# Mutating a minibinder against a MarR-type protein

The target was an HTH marR-type domain-containing protein from Actinomycetes.

Target sequence: MARAKKQDAAPADDSLWLSATEKEAWTGLVSLILLMPGRLEAPLRKVDLTLFEYLTLSHISEAEGRQLRMSELAYLTNGSLSRLSNVVKRFEQRDWVVRFPDPTDGRYTIAALTDVGYRLVVDAAPIHVQAVRDFVLDPLSATDQQALARIAAKLKIRPSDLT

Starting binder sequence: SQEEENLRIYIELNGIHLQLVAQGEQAEARLRAAGDDAFGDEISEVVDEAFDAQAYFRYDYGDLKLRANLIRVLKKLAKLIKKSQ

Computed backbone of the complex, before any changes:
Amino acid sequence: MARAKKQDAAPADDSLWLSATEKEAWTGLVSLILLMPGRLEAPLRKVDLTLFEYLTLSHISEAEGRQLRMSELAYLTNGSLSRLSNVVKRFEQRDWVVRFPDPTDGRYTIAALTDVGYRLVVDAAPIHVQAVRDFVLDPLSATDQQALARIAAKLKIRPSDLT
Amino acid sequence: SQEEENLRIYIELNGIHLQLVAQGEQAEARLRAAGDDAFGDEISEVVDEAFDAQAYFRYDYGDLKLRANLIRVLKKLAKLIKKSQ
Repeated sequence: MARAKKQDAAPADDSLWLSATEKEAWTGLVSLILLMPGRLEAPLRKVDLTLFEYLTLSHISEAEGRQLRMSELAYLTNGSLSRLSNVVKRFEQRDWVVRFPDPTDGRYTIAALTDVGYRLVVDAAPIHVQAVRDFVLDPLSATDQQALARIAAKLKIRPSDLT
Repeated sequence: SQEEENLRIYIELNGIHLQLVAQGEQAEARLRAAGDDAFGDEISEVVDEAFDAQAYFRYDYGDLKLRANLIRVLKKLAKLIKKSQ
């Protein structure tokens, strides 16, 4: 949206532009957002999983009893409940996950790993961890890793802020 | 270069994907609120297909078959969104 030009003394129209340092930081962040997911996904093809699918299964595997409410899983994966339901439906067809009503409150649905699903996560986890090391952590010094954690904390967007 | 062109197309398609998925989820919510769960299910399935197609495309954004599949799914989603209005 263009700003109206003034006739003499101007407000700081230049304030609409990023500085060189700001542009460099923003461009770097955009590159990470666009390219890093593909790098992390590539190794997971060995086990026929997308990154979202792996992270979904991983969260269930780490939960007490290897089960979570679908709403909790949606929050953890930063996915909509609808998207997650479709993904879990595919996992059910593969016998990796089962769903059942929460016995403490039937309005909620539990997603639970089967033994087959758990074994898949156990097999996939080393592949994912190695990709994280290869593409993210090993290129960074300990100081860089600490700075990244600090920066990520400052920029963290909660799933509720995205809806 | 070819790599620069592939990246440029990837960036453009990623933007379109984000826009259409958001619109599709909004349309699904409207349809379910109106009691039209059948059409809501139809849109939800294509939104899911779009997420899957994008995941494979970003893995290898120079692959023309993956690109074509993403474009096909995004066109399908756009049609359903328009029909839902």

All structures and binding changes were computed predictions of each variant's interface, not measurements.

Round 1. The binder was changed by D48N, and a large gain in predicted binding followed. On helix 2, D48 had rested against target N86 and formed a salt bridge with target R90. The neutral amide kept only the N86 contact. Elsewhere, binder R58 gained packing against target G38 and E41, and binder Y56 moved from target R45 to T50. A better fit along the helix may have outweighed the lost contacts. This variant became the parent.

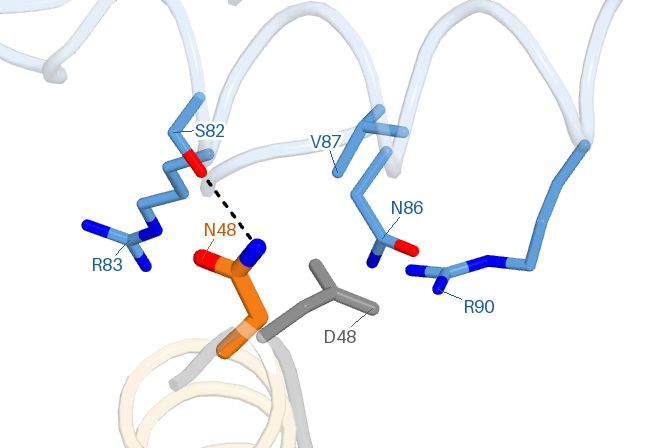
D48N, with the old side chain in gray, the new one in orange and target residues, including N86 and R90, in blue. Only one of the repeated predictions is pictured each time, with dashes for its possible hydrogen bonds; the description keeps to bonds found in a majority of the models.

Round 2. The modelled grip of the D41Q+F51Y+R58S variant on the target tightened. All three sites lay on helix 2. Position 41 made no steady contact in either form, Y51 lay against target R83 as phenylalanine had, and S58 still touched target E41 but gave up arginine's salt bridge to it and the packing against P37 and G38. These contacts did not explain the gain, and no mutation could be credited alone. All three were carried into the new parent.

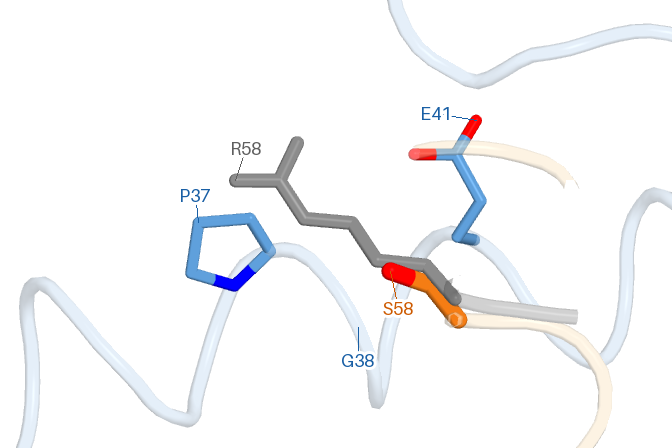
R58S beside target P37, G38 and E41.

Round 3. Predicted binding after E25D was on par with that of the parent. E25, on helix 1, had only grazed target S80, and the shorter aspartate made no lasting contact. Binder N14 also left target L34, and binder S44 lost its hydrogen bond to target S82, apparently at little cost. The parent was retained.

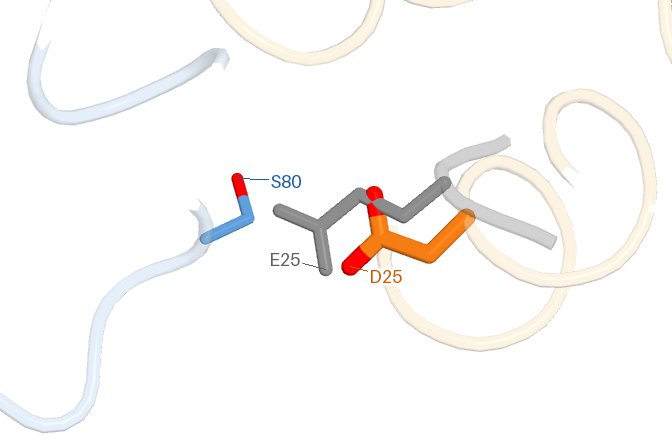
E25D near target S80.

Round 4. With E28T+D52K+Y59F, the computed association seemed to deteriorate sharply. In the parent, E28 had brushed target S82, D52 had paired with target R90, and Y59 had lain against target E41 and R45 while hydrogen bonding to the L49 backbone. The variant could not be placed reliably and was dropped. Repulsion between the new lysine and R90 was plausible, but the three effects were inseparable.

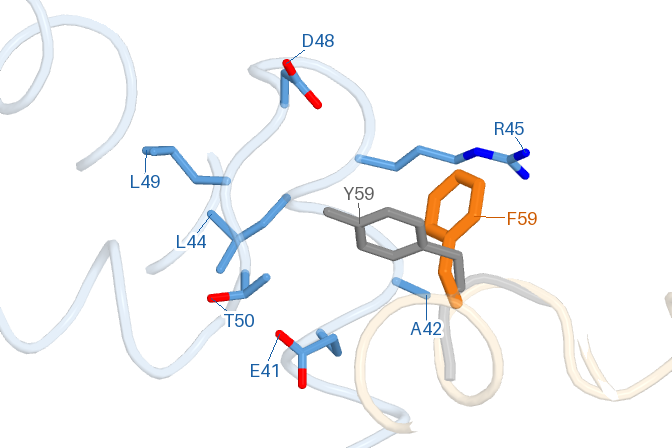
Y59F laid onto the parent's pose, near target E41, R45 and L49.

Round 5. The binder received D52L alone, and the predicted result was severe impairment. Leucine could not reproduce the salt bridge between D52 and target R90, and no dependable pose emerged. This suggested that a carboxylate suited that basic neighbor much better than a hydrocarbon did. D52 was kept.

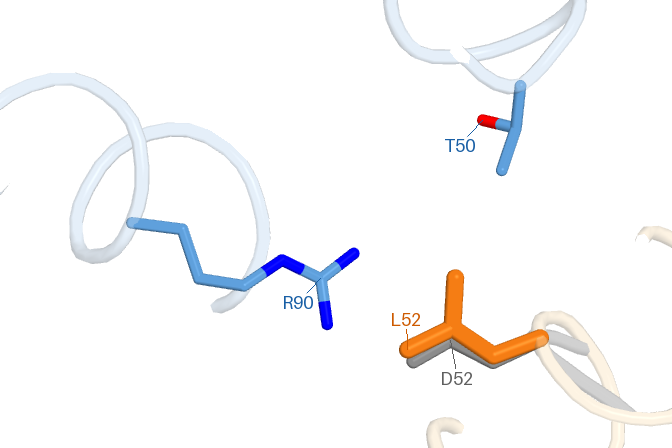
D52L laid onto the parent's pose, with target T50 and R90.

Round 6. The predicted grip of the Y10L variant loosened greatly. Y10, on helix 1, had made only glancing contact with target L34 and G38, yet its replacement left the binder's position uncertain. Such light contacts did not account for so large a loss, although the tyrosine's reach or hydroxyl may have mattered. The parent stood.

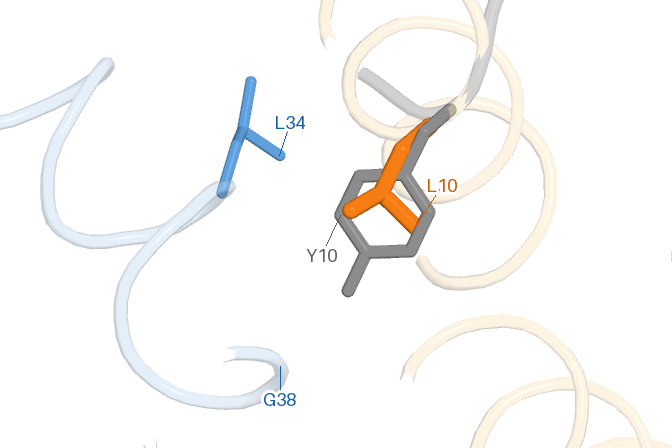
Y10L superimposed on the parent's pose, beside target L34 and G38.

Round 7. Binding after S44K+Y51E+Y59D was predicted to be far worse than that of the parent. These helix 2 mutations replaced the serine that hydrogen bonded to target S82, the ring against target R83 and the ring against target E41 and R45. No reliable complex was obtained. Charged side chains may have fitted this surface poorly, even with arginines near the new acids, but none was tested separately. The variant was set aside.

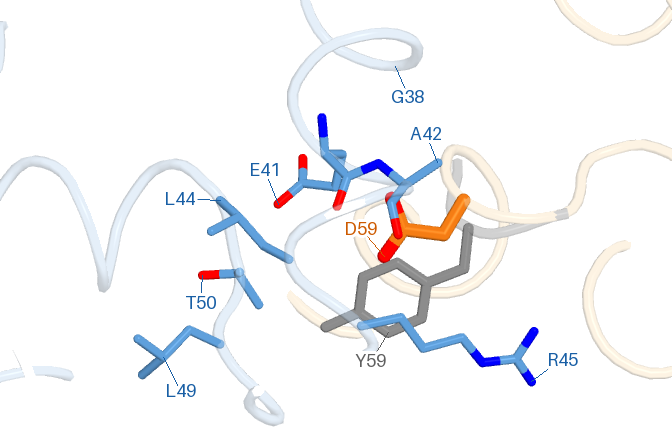
Y59D laid onto the parent's pose, near target E41, A42, R45 and L49.

Round 8. With A55I, the modelled association appeared to weaken greatly. The methyl group of A55, on helix 2, had nestled against target E41 and T50, whereas the isoleucine variant had no well-defined placement. A larger, branched side chain probably lacked room where the two proteins approached closely. Alanine stayed.

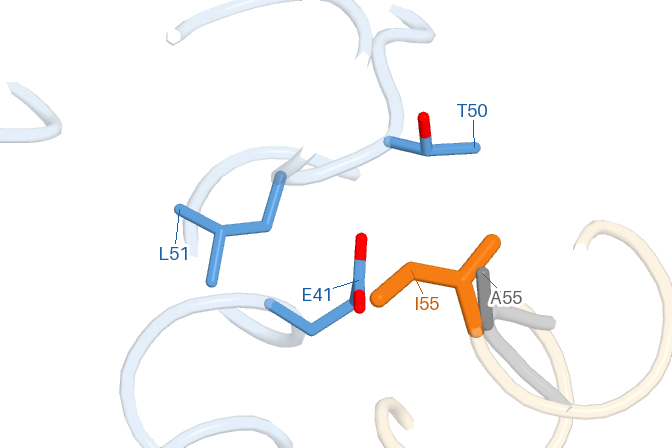
A55I superimposed on the parent's pose, with target E41, T50 and L51.

Round 9. The binder was changed by L7I, with no net effect on predicted binding. Both isomers merely skimmed target L35 from helix 1. The position seemed peripheral enough that moving the branch point of a hydrophobic side chain mattered little. The parent kept L7.

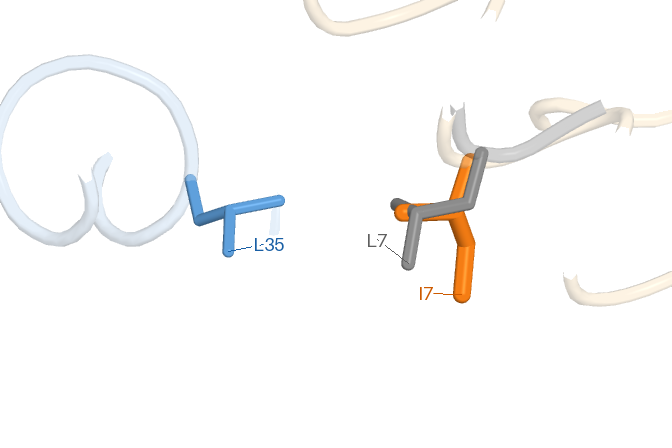
L7I beside target L35.

Round 10. The computed grip of the E25Y variant loosened. Where glutamate had scarcely reached target S80, tyrosine both packed against it and formed a hydrogen bond. Binder N14 lost its packing against target L34, but that had also happened without penalty in round 3, so the contacts left the decline unexplained. The mutation was not adopted.

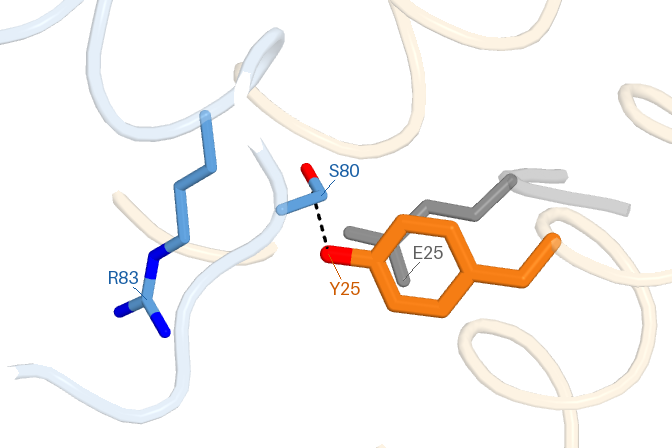
E25Y near target S80 and R83.

Round 11. Predicted binding after N48S fell far below that of the parent. Serine still touched target N86 and added a hydrogen bond to target R90, but the binder shifted. Its Y10 and S44 gained hydrogen bonds, while its I11 left target L35, its N14 lost a hydrogen bond to the target L34 backbone, and its S58 left target E41. The shorter side chain may have seated the whole binder less favorably. N48 was retained.

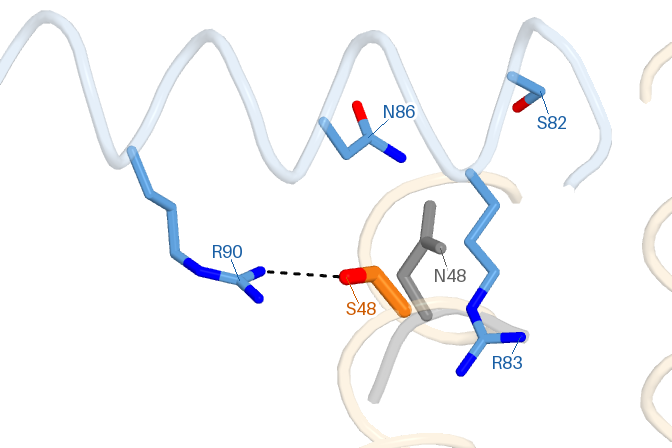
N48S among target S82, R83, N86 and R90.

Round 12. With Y56M, the predicted association seemed to deteriorate severely. The Y56 ring on helix 2 had leaned on target T50, a loop residue, and with methionine the complex could not be modelled with confidence. A flexible chain was perhaps a poor substitute for a broad, rigid ring. The parent was unchanged.

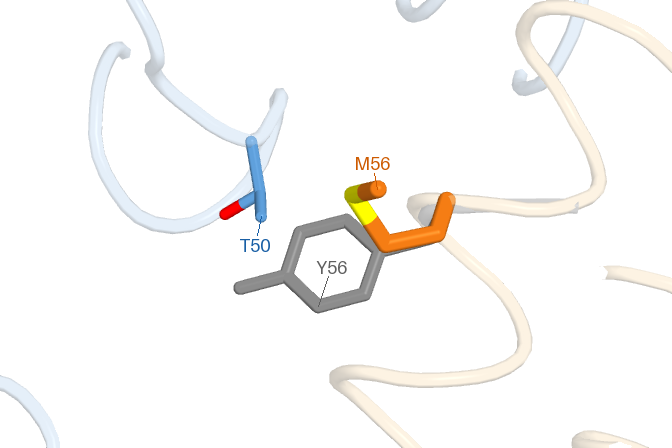
Y56M laid onto the parent's pose, beside target T50.

Round 13. The binder was given I11Y+N48S+Y51E, and a large loss of predicted binding followed. In the parent, I11 had contacted target L34 and L35, N48 target N86, and Y51 target R83. The variant yielded no trustworthy pose and was discarded. Because N48S had been very costly alone, the result said little about the other two mutations.

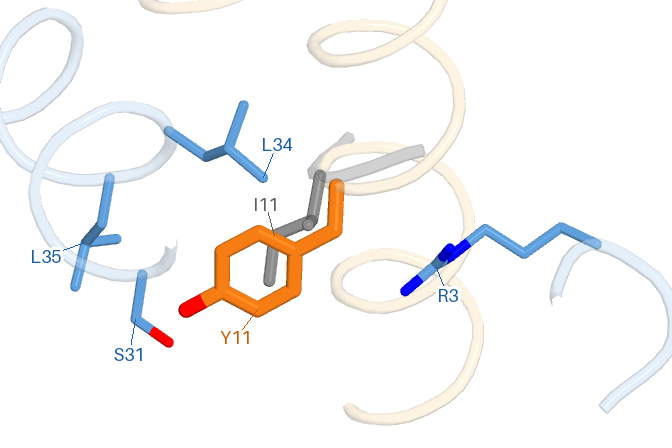
I11Y near target S31, L34 and L35.

Round 14. The modelled grip of the A55R variant slackened greatly. Alanine had fitted against target E41 and T50, and although arginine could in principle pair with that glutamate, no settled arrangement was found. Together with A55I, this suggested a limit on size, whether the side chain was hydrophobic or charged. A55 again remained.

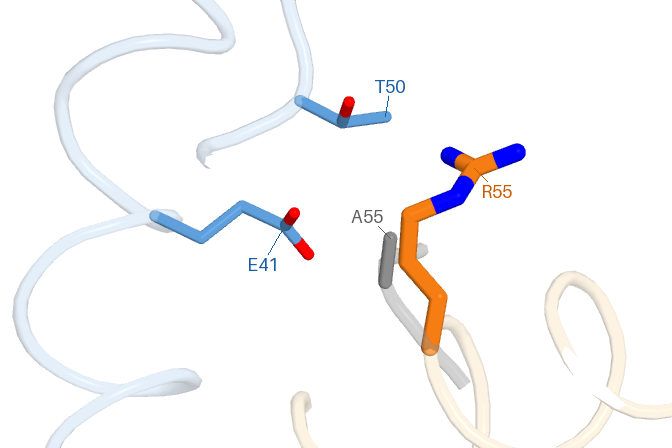
A55R beside target E41 and T50.

Round 15. Computed binding after N14W+N48E+S58N was much worse than that of the parent. W14 still lay against target L34 but lacked asparagine's hydrogen bond to its backbone, and binder I11 lost touch with target L35. E48 added a salt bridge to target R90, and N58 a hydrogen bond to target E41. The poor showing with an acid at position 48 echoed round 1, although the bulky tryptophan or N58 could also have been responsible. None was kept.

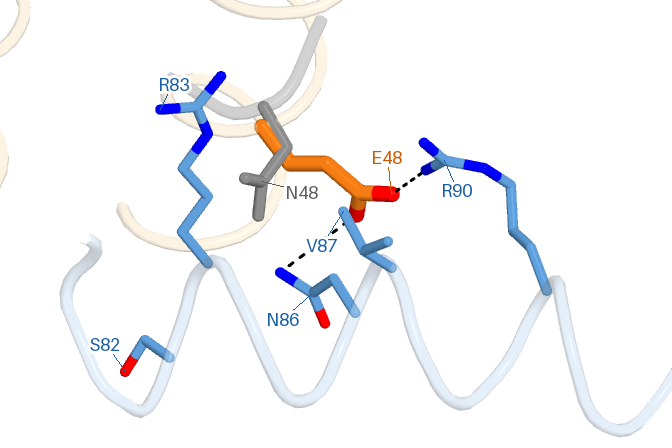
N48E among target R83, N86, V87 and R90.

Round 16. With Y59A, the predicted association seemed to improve. Tyrosine had packed against target E41 and R45 and hydrogen bonded to the L49 backbone, whereas alanine sat against E41 and A42. The binder shifted, so that its Y10 hydrogen bonded to the target L34 backbone and packed against L35, and its S44 gained a backbone hydrogen bond to target N86. Binder N14 lost its contacts with target L34, and binder I11 left target L35. Removing the ring may have let the helices settle more favorably. This variant became the parent.

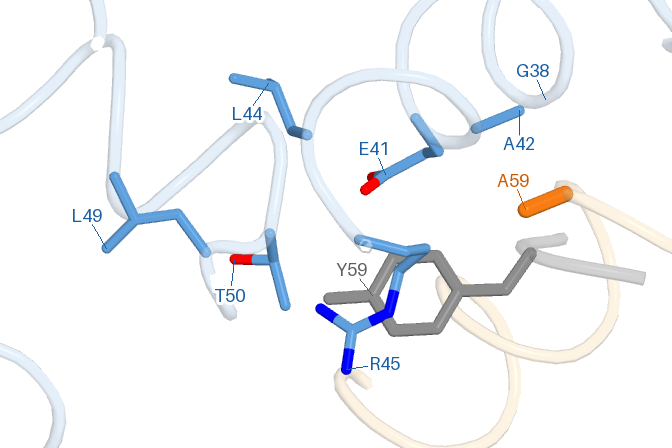
Y59A near target E41, A42, R45 and L49.

Round 17. The binder was changed by Y10M, and predicted binding was impaired. Methionine only brushed target L34 and L35, losing the tyrosine's hydrogen bond to the L34 backbone and its packing against L35. As with Y10L, hydrophobic character alone seemed insufficient here. The parent kept Y10.

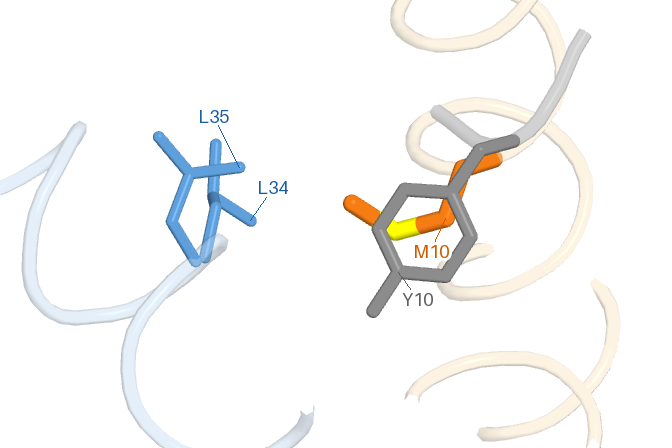
Y10M beside target L34 and L35.

The best design was the round 16 variant, carrying D41Q+D48N+F51Y+R58S+Y59A. Its interface was modelled with confidence, and its predicted binding was far better than that of the starting binder.

Final binder sequence: SQEEENLRIYIELNGIHLQLVAQGEQAEARLRAAGDDAFGQEISEVVNEAYDAQAYFSADYGDLKLRANLIRVLKKLAKLIKKSQ

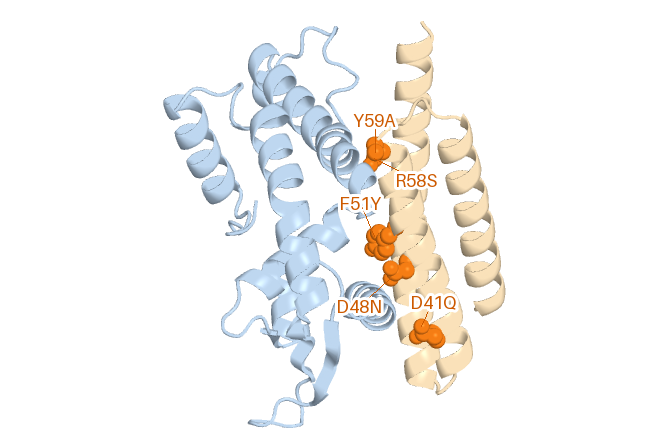
The final complex, with the target in pale blue, the binder in pale orange and side chains differing from the start as orange spheres.

The predictions favored a binder whose helix 2 carried most of the interface. Its polar positions were S44, hydrogen bonding to target S82 and N86, a neutral asparagine at 48 against target N86 and R90, and an acid at 52 paired with R90. Packing came from an aromatic ring at 51 against target R83, tyrosine at 56 against target R45 and T50, and small alanines at 55 and 59 beside target E41. On helix 1, tyrosine was preferred at 10, meeting target L34 and L35 with I11 alongside, while E25 and E28 hydrogen bonded to target S80 and S82. Binder positions 11, 28, 41, 44, 51 and 58 were never varied alone, so their preferences remained less certain.

The predictions disfavored bulk at binder position 55, aspartate or serine at 48, leucine at 52, tyrosine at 25, and the nonaromatic replacements tried at 10 and 56. An extra hydrogen bond or salt bridge did not ensure better predicted binding, and the fit of the two helices as a whole appeared to matter more.